A nanobody against ribonuclease VapC

Target, ribonuclease VapC from Alphaproteobacteria: MFVDASAWAAIILSEPEVDAFEAKVFNAGFVLTSALATWETVRAVMRVSLQSQAKVQMIVAGYQRGVGARLVPIGEAEQEQALLAHARFGKGVHPARLNMGDCFAYACARTNGVPLLYKGDDFPLTDIEVA

Starting nanobody: QVQLQESGGGVVGPGGSLRLACAFSGRTSSIVARAWFRQTPGEERDFVAAIFSRFGGLSYGDFVEGRFTITRDNAKNTVNLQMNFLKPEDTADYYCAALDLNVPSDGFDYWGQGTQVTVSS

The two are predicted to dock like this:
Amino acid sequence: MFVDASAWAAIILSEPEVDAFEAKVFNAGFVLTSALATWETVRAVMRVSLQSQAKVQMIVAGYQRGVGARLVPIGEAEQEQALLAHARFGKGVHPARLNMGDCFAYACARTNGVPLLYKGDDFPLTDIEVA
Amino acid sequence: QVQLQESGGGVVGPGGSLRLACAFSGRTSSIVARAWFRQTPGEERDFVAAIFSRFGGLSYGDFVEGRFTITRDNAKNTVNLQMNFLKPEDTADYYCAALDLNVPSDGFDYWGQGTQVTVSS
Repeated sequence: MFVDASAWAAIILSEPEVDAFEAKVFNAGFVLTSALATWETVRAVMRVSLQSQAKVQMIVAGYQRGVGARLVPIGEAEQEQALLAHARFGKGVHPARLNMGDCFAYACARTNGVPLLYKGDDFPLTDIEVA
Repeated sequence: QVQLQESGGGVVGPGGSLRLACAFSGRTSSIVARAWFRQTPGEERDFVAAIFSRFGGLSYGDFVEGRFTITRDNAKNTVNLQMNFLKPEDTADYYCAALDLNVPSDGFDYWGQGTQVTVSS
């Protein structure tokens, strides 16, 4: 599965979905994420927790390493899929209103042939397989 | 707010085993990581193992080499360190620690008093 920043943040901040999301991550054969998703996760956790970047980075990296998360590259294939995702589901185009980060999470899941783990109402309005 | 108490240290021969336990009390809802560290006199603390989630999310120091296992007992509110194939180099004070997302600091926020492990040759 590819884990979006919204799911990482839900786990780390102990949001209501934490038990369900942790169970999915623990039972997955492969846990994938990206540098962009990690960047968004650190910023989201900093914003909510009001903790230093150093502390939040340590927490995020520790959790991701502990579950065996692997970073997948963002290259030309992901760029193409992210632009297609924005054209179909993007903010200002579609009720899903995917932003840049959402479009790249969508793209990484598609190019790696895996479902997406996420929180929120944007991705359910798309054709992405939920994890 | 959170209190940590280690137990299970002692003296063992080379190749032996020990099981350390760390009991947590107080408000633990914002604890995001539970860990073991060790320290020899005059040295900095070494990371031994951590558990980041209820189900797993495990990390180990390189020197562990598959010999130690961290586990969490949610019913007893404890974190355990099973240490197998002990070597004289494993002789140290062992500390449990917790990382609290709500404490404004750059490191682990709560520490136990330590428990001594001695591997005699």

The site is mostly helical. The nanobody's CDR2 loop lies against the target's Glu22, Phe26, Gly62 and Tyr63, while CDR3 meets the target's Gln51, Lys55 and Ile59. Both chains are numbered sequentially, without an antibody numbering scheme. All structures and binding outcomes here are computed predictions, not measurements. Each trial makes swaps in the nanobody and is compared with the baseline, the best design up to that point.

Trial 1 changes aspartate 109 to glutamine in CDR3, where the aspartate forms a salt bridge with the target's Lys55. Predicted binding is about the same, and the baseline stays. The neutral glutamine only grazes Lys55, which suggests that this charge pair contributes little.

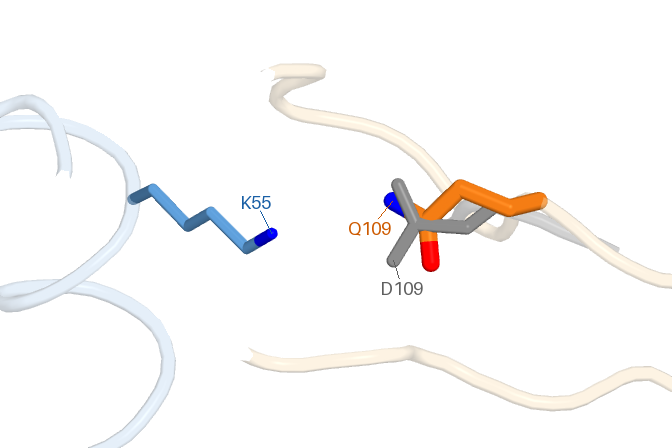
Aspartate 109 to glutamine beside the target's Lys55, with the old side chain gray, the new one orange and target residues blue. Here and below, any dashes link polar atoms that lie close in one sampled model; a bond that most other predictions lack is treated as absent in the text.

Trial 2 changes valine 32 to leucine in CDR1 and phenylalanine 52 to methionine in CDR2. The valine rests on the target's Ile59, and the phenylalanine on its Gly62 and Tyr63. The pair is predicted to bind worse and is dropped. The model cannot place this nanobody reliably, so contacts offer no explanation, and either swap could be responsible.

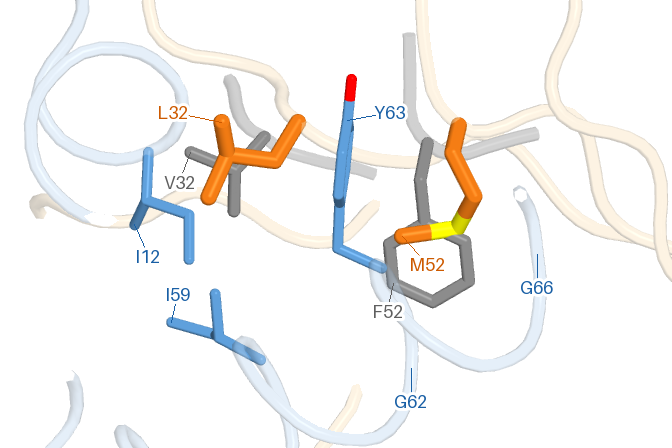
Valine 32 to leucine and phenylalanine 52 to methionine, with the target's Ile59, Gly62 and Tyr63.

Trial 3 changes phenylalanine 52 to isoleucine and phenylalanine 55 to methionine. These CDR2 rings cover the target's Gly62 and Tyr63, and its Glu22 and Phe26, respectively. The design is predicted to bind better and becomes the baseline. Ile52 keeps the ring's partners, the backbones of Met55 and neighboring Arg54 hydrogen-bond to the target's Glu22, and the nanobody's Val32 reaches the target's Ile12. Slimmer side chains may let the loop settle closer, though the credit cannot be divided.

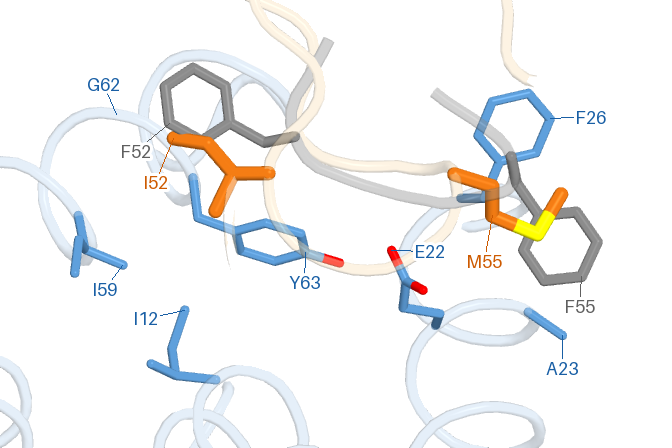
Phenylalanine 52 to isoleucine and phenylalanine 55 to methionine, with the target's Glu22, Phe26, Gly62 and Tyr63.

Trial 4 changes leucine 101 to tyrosine in CDR3. The leucine lies against the target's Ser49, and its backbone hydrogen-bonds to the target's Gln51. This swap is predicted to bind far worse and is discarded. No dependable pose emerges, but a plausible inference is that a large, rigid ring with a polar tip does not fit the leucine's space.

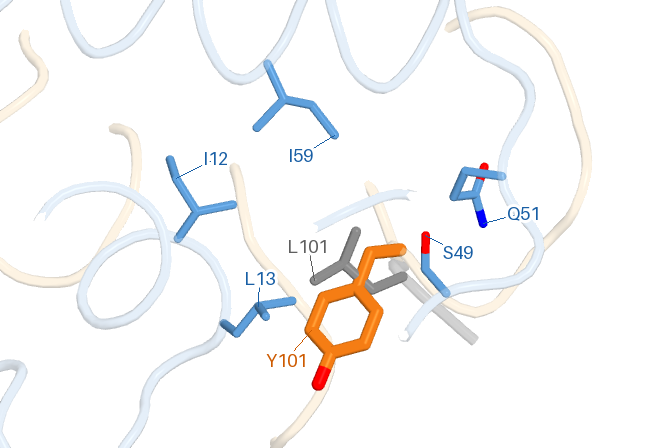
Leucine 101 to tyrosine, with the target's Ile12, Leu13, Ser49 and Gln51.

Trial 5 changes serine 53 to arginine and glycine 57 to tyrosine, both in CDR2. The serine hydrogen-bonds to the target's Glu22 and Ile11 backbone and touches its Tyr63, while the glycine skims the target around Gly66. Together they are predicted to bind better, and both enter the baseline. Arg53 hydrogen-bonds to the backbones of the target's Ile11 and Ile12 and lies along its Ile11, Ser14 and Tyr63. Tyr57 rests on the target's Gly66 and makes a backbone-to-backbone hydrogen bond with its Gly62. Arginine's reach and positive charge probably suit the carbonyl oxygens exposed where a helix ends, although this trial does not separate the swaps.

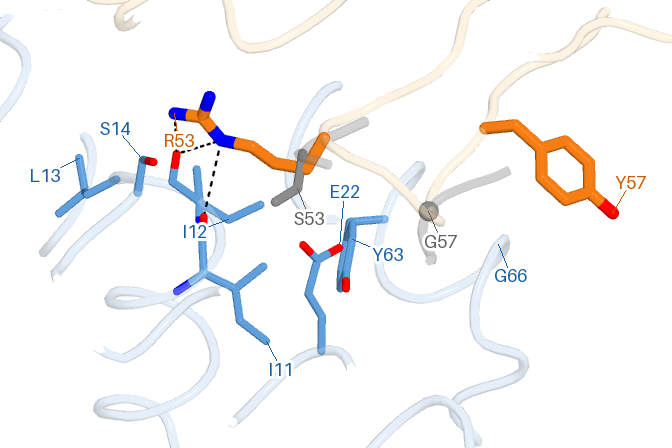
Serine 53 to arginine and glycine 57 to tyrosine, with the target's Ile11, Ile12, Ser14, Tyr63 and Gly66.

Trial 6 changes arginine 54 to alanine and leucine 101 to valine. The arginine leans on the target's Glu22 and bonds to it through the backbone; the leucine contacts the target's Leu13, Ser49 and Gln51. The result is predicted to bind far worse, so the baseline holds. There is no trustworthy pose to inspect. Both swaps shorten a side chain at the interface, and lost packing at either position could be the cause.

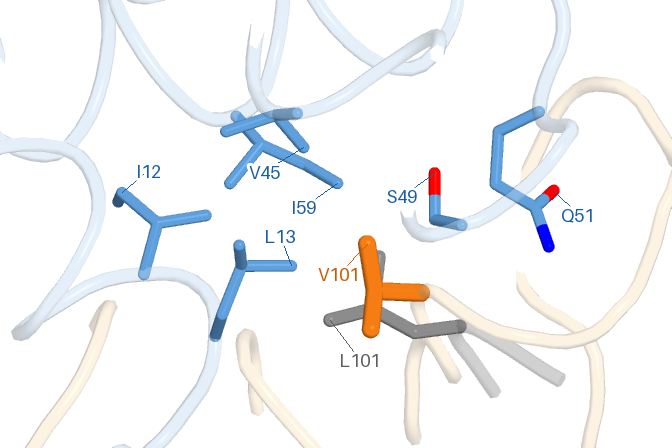
Leucine 101 to valine, with the target's Leu13, Ser49 and Gln51.

Trial 7 changes valine 32 to threonine and glycine 56 to alanine. The valine sits on the target's Ile59, and the CDR2 glycine brushes its Gly62, Tyr63 and Gly66. This design is predicted to bind far worse and is set aside. Thr32 hardly meets Ile59, and the nanobody's Arg53 trades its bonds to the target's backbone for a salt bridge with Glu22. A hydroxyl may be unwelcome against isoleucine, or the added methyl at 56 may distort the loop.

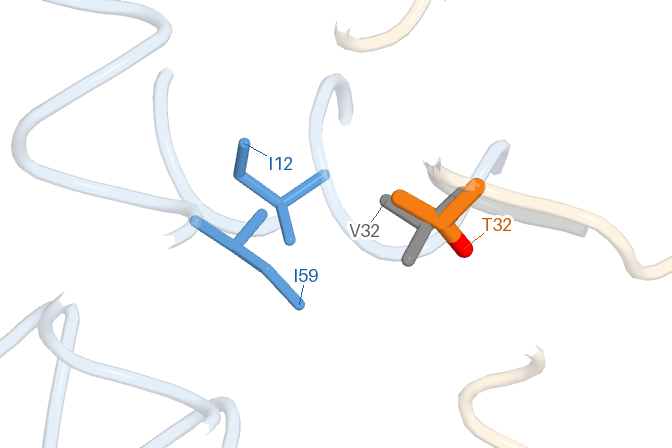
Valine 32 to threonine, with the target's Ile12 and Ile59.

Trial 8 changes isoleucine 52 to phenylalanine and methionine 55 to phenylalanine, restoring the starting rings. The isoleucine contacts the target's Ile59, Gly62 and Tyr63, and the methionine its Glu22, Phe26 and Tyr63. The reversal is predicted to bind far worse and is not kept. Phe52 loses the target's Gly62, and Phe55 lies against its Asp19 and Glu22, away from the aromatic residues. The nanobody's Arg53 and Arg54 also lose hydrogen bonds to Ile11 and Glu22, respectively. As in trial 3, the two rings together seem to keep CDR2 from seating well.

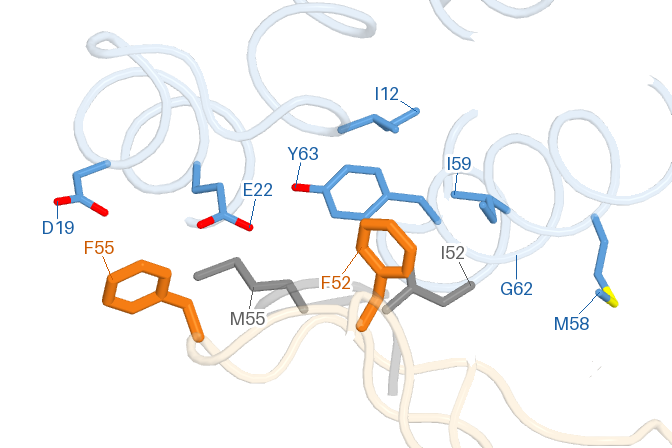
Isoleucine 52 and methionine 55 to phenylalanine, with the target's Asp19, Glu22, Ile59 and Tyr63.

Trial 9 changes glycine 56 to proline and serine 105 to glutamine. The glycine has only glancing contacts, while the CDR3 serine hydrogen-bonds to the target's Lys55 through both side chain and backbone. The pair is predicted to bind worse, leaving the baseline unchanged. Gln105 retains just the backbone bond, Pro56 grazes the target's Gly66, and the nanobody's Leu58 leaves the target's Met58 and Gly62. Either the lost bond or proline's constraint on the loop could account for the decline.

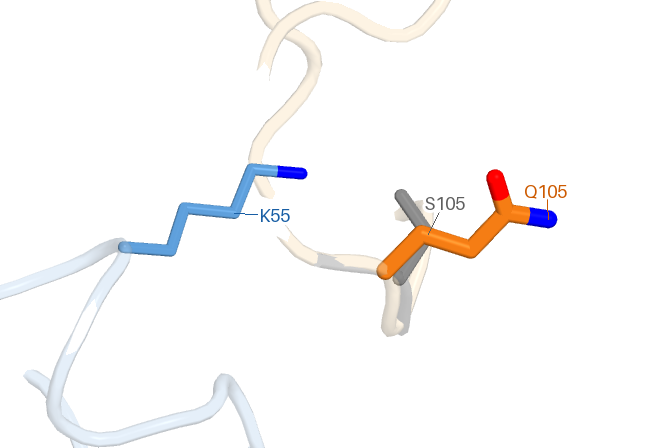
Serine 105 to glutamine beside the target's Lys55.

Trial 10 changes tyrosine 57 to glycine and asparagine 102 to aspartate. The tyrosine contacts the target's Gly62 and Gly66, and the CDR3 asparagine scarcely reaches its Gln51. Predicted binding is essentially unchanged, and the baseline stays. Both new residues touch the target only lightly, but the nanobody's Gly56 gains a backbone-to-backbone hydrogen bond with the target's Val67, which may offset the lost contacts.

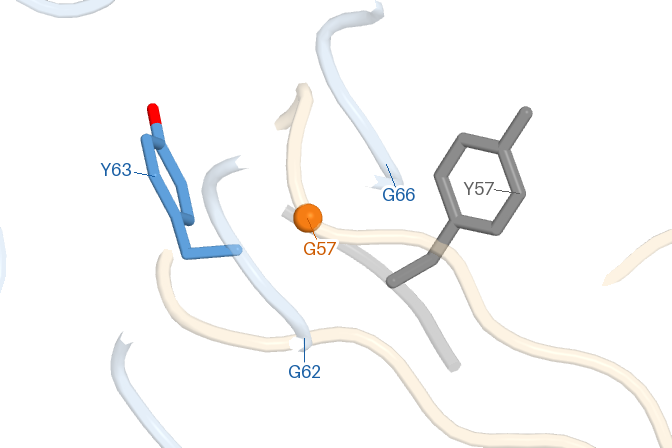
Tyrosine 57 to glycine, with the old nanobody laid onto the new pose beside the target's Gly62, Tyr63 and Gly66.

Trial 11 changes isoleucine 52 to leucine and tyrosine 57 to phenylalanine. The isoleucine sits against the target's Ile59, Gly62 and Tyr63, and the tyrosine against its Gly62 and Gly66. The design is predicted to bind far worse and is dropped, with no reliable pose to explain why. Since trial 10 tolerates losing the whole tyrosine side chain, suspicion falls on the different branching of Leu52, but that swap is not isolated.

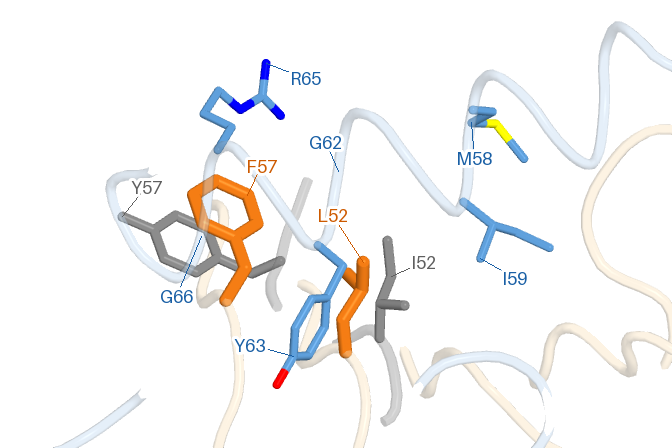
Isoleucine 52 to leucine and tyrosine 57 to phenylalanine, with the target's Ile59, Gly62, Tyr63 and Gly66.

Trial 12 changes leucine 99 to histidine and proline 104 to asparagine in CDR3. The leucine lies on the target's Lys55 and Ile59, and the proline skims its Leu50 and Gln51. This combination is predicted to bind worse and is not adopted. His99 hydrogen-bonds to Gln51 and Lys55 but gives up Ile59, Asn104 settles on Leu50, and the nanobody's Ser105 loses a bond to Lys55. The new polar contacts may not repay the lost hydrophobic one, and removing proline may loosen the loop.

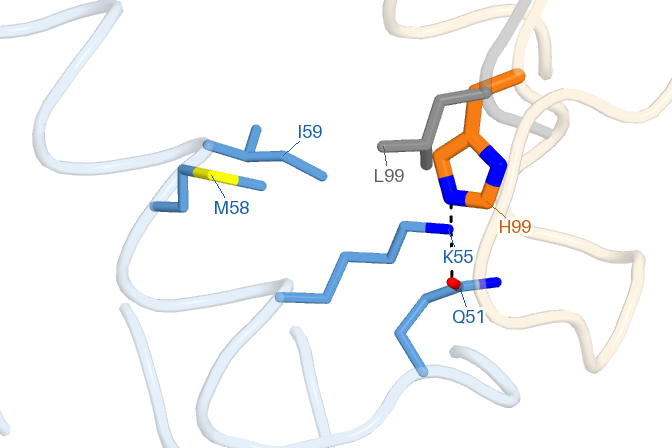
Leucine 99 to histidine, with the target's Gln51, Lys55 and Ile59.

Trial 13 changes leucine 99 to phenylalanine and aspartate 106 to threonine. The leucine rests on the target's Lys55 and Ile59, while the CDR3 aspartate just reaches its Ser52. Again the design is predicted to bind worse, and the baseline stands. Phe99 keeps both of the leucine's partners and Thr106 makes no lasting contact, so the contacts explain little. A ring may fit position 99 less well than leucine, though both ring swaps come with a second change.

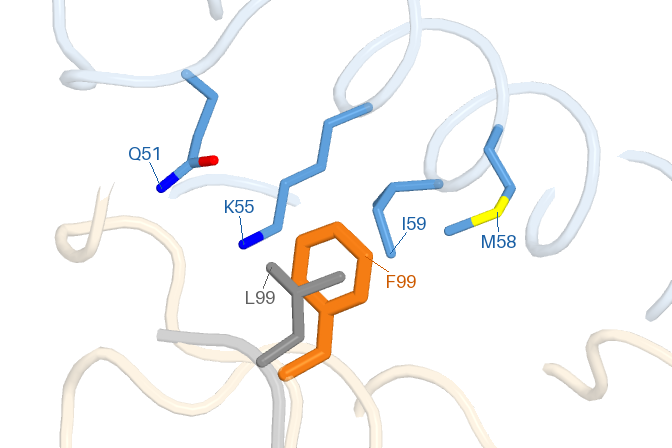
Leucine 99 to phenylalanine, with the target's Lys55, Met58 and Ile59.

Trial 14 changes methionine 55 to isoleucine. The methionine contacts the target's Glu22, Phe26 and Tyr63. This single swap is predicted to bind better and joins the baseline. Ile55 keeps those partners, adds the target's Val25 and Val67, and makes a backbone hydrogen bond to Glu22. A compact, branched side chain probably fills this hydrophobic hollow between helices more snugly than flexible methionine or flat phenylalanine.

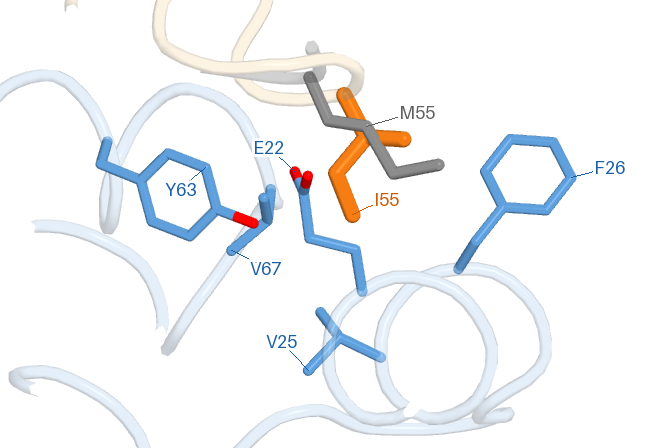
Methionine 55 to isoleucine, with the target's Glu22, Val25, Phe26, Tyr63 and Val67.

Trial 15 changes tyrosine 57 to glycine on its own. In the current baseline, the tyrosine only grazes the target's Gly66. The swap is predicted to bind worse, so the tyrosine stays. Gly57 makes faint contacts, while the nanobody's Ile55 loses the target's Val25 and its Leu58 loses the target's Arg65. Tyr57 may help by steadying its neighbors. That role could depend on context, since trial 10, with Met55 and Asp102 in the nanobody, shows no penalty.

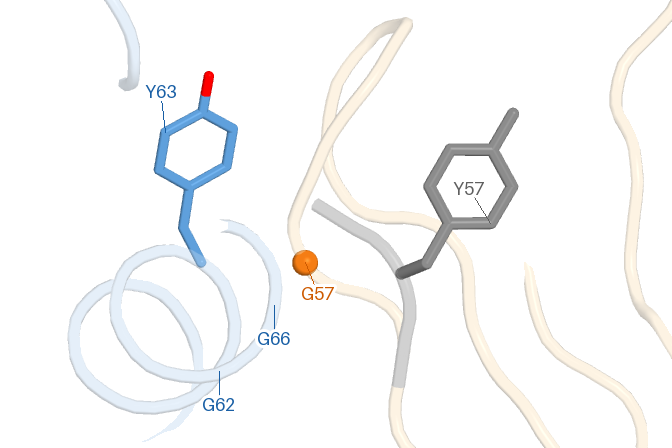
Tyrosine 57 to glycine, with the target's Gly62, Tyr63 and Gly66.

Trial 16 changes tyrosine 57 to glycine and serine 105 to glycine. The tyrosine brushes the target's Gly66, and the serine hydrogen-bonds to its Lys55. The pair is predicted to bind worse and is discarded. Gly105 loses that bond, and the nanobody's Ile55 slips off the target's Val25, Tyr63 and Val67. Removing the tyrosine is enough for a decline in trial 15, so the serine's share is uncertain.

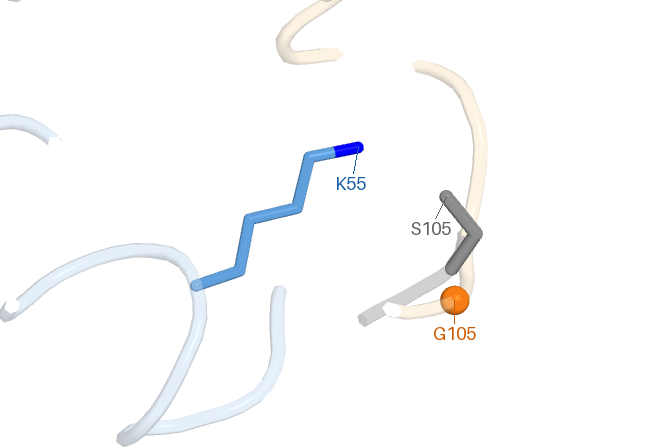
Serine 105 to glycine beside the target's Lys55.

Trial 17 changes tyrosine 57 to glycine and phenylalanine 108 to tryptophan. The tyrosine lightly touches the target's Gly66, and the CDR3 phenylalanine has no consistent target contact. This design too is predicted to bind worse, and the baseline remains. Trp108 barely reaches the target's Met58, and the nanobody's Ile55 again loses Val25, Tyr63 and Val67. The larger ring apparently does not make up for the looser CDR2 packing.

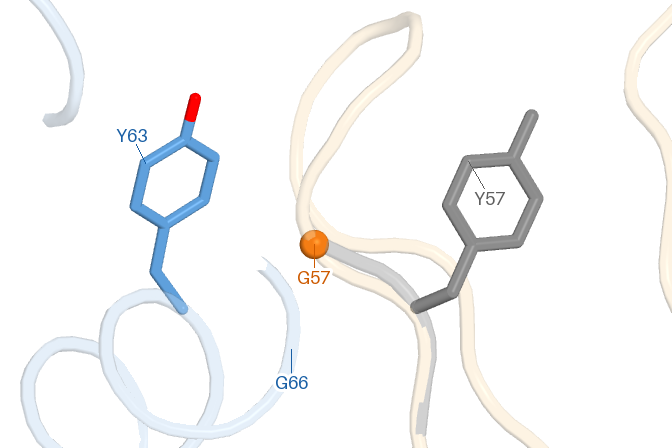
Tyrosine 57 to glycine, with the old nanobody laid onto the new pose beside the target's Tyr63 and Gly66.

The best design is the one from trial 14, which has a confidently modelled interface and is predicted to bind far better than the start. Its swaps all lie in CDR2: phenylalanine 52 to isoleucine, serine 53 to arginine, phenylalanine 55 to isoleucine and glycine 57 to tyrosine.

Final nanobody: QVQLQESGGGVVGPGGSLRLACAFSGRTSSIVARAWFRQTPGEERDFVAAIIRRIGYLSYGDFVEGRFTITRDNAKNTVNLQMNFLKPEDTADYYCAALDLNVPSDGFDYWGQGTQVTVSS

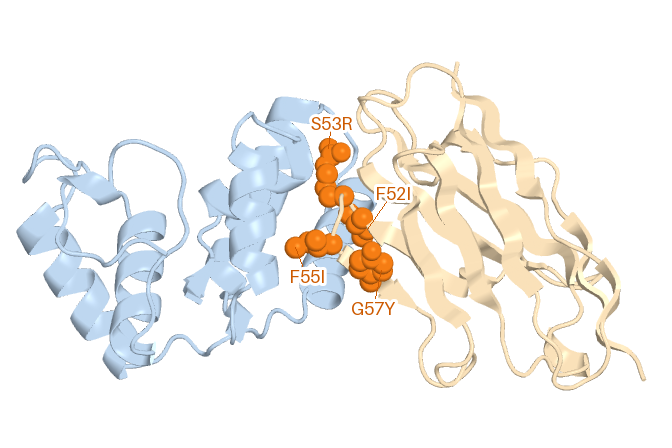
The whole final complex, with the target pale blue, the nanobody pale orange and side chains that differ from the start as orange spheres.

The predictions favor branched hydrophobic side chains in CDR2, supported by hydrogen bonds involving the backbone. Isoleucine suits nanobody position 55, among the target's Val25, Phe26, Tyr63 and Val67, and also appears to suit position 52, over its Gly62 and Tyr63. Arginine at 53 reaches the target's backbone at Ile11 and Ile12, while the backbone at 54 and 55 engages its Glu22. With Ile55 present, tyrosine is preferred to glycine at 57 despite little direct contact.

Elsewhere, the predictions favor keeping the nanobody's Val32 and Leu99 against the target's Ile59, and Leu101 against its Ile12 and Leu13. CDR3 also hydrogen-bonds to the target's Gln51 and Lys55, though the salt bridge from the nanobody's Asp109 looks dispensable in the starting design. The clearest things to avoid are tyrosine at 101 and phenylalanines at both 52 and 55. Rings at 99, leucine or methionine at 52, and replacements for Val32, Arg54, Gly56 or Ser105 also accompany worse predicted binding, but only in paired swaps, so those warnings are less certain.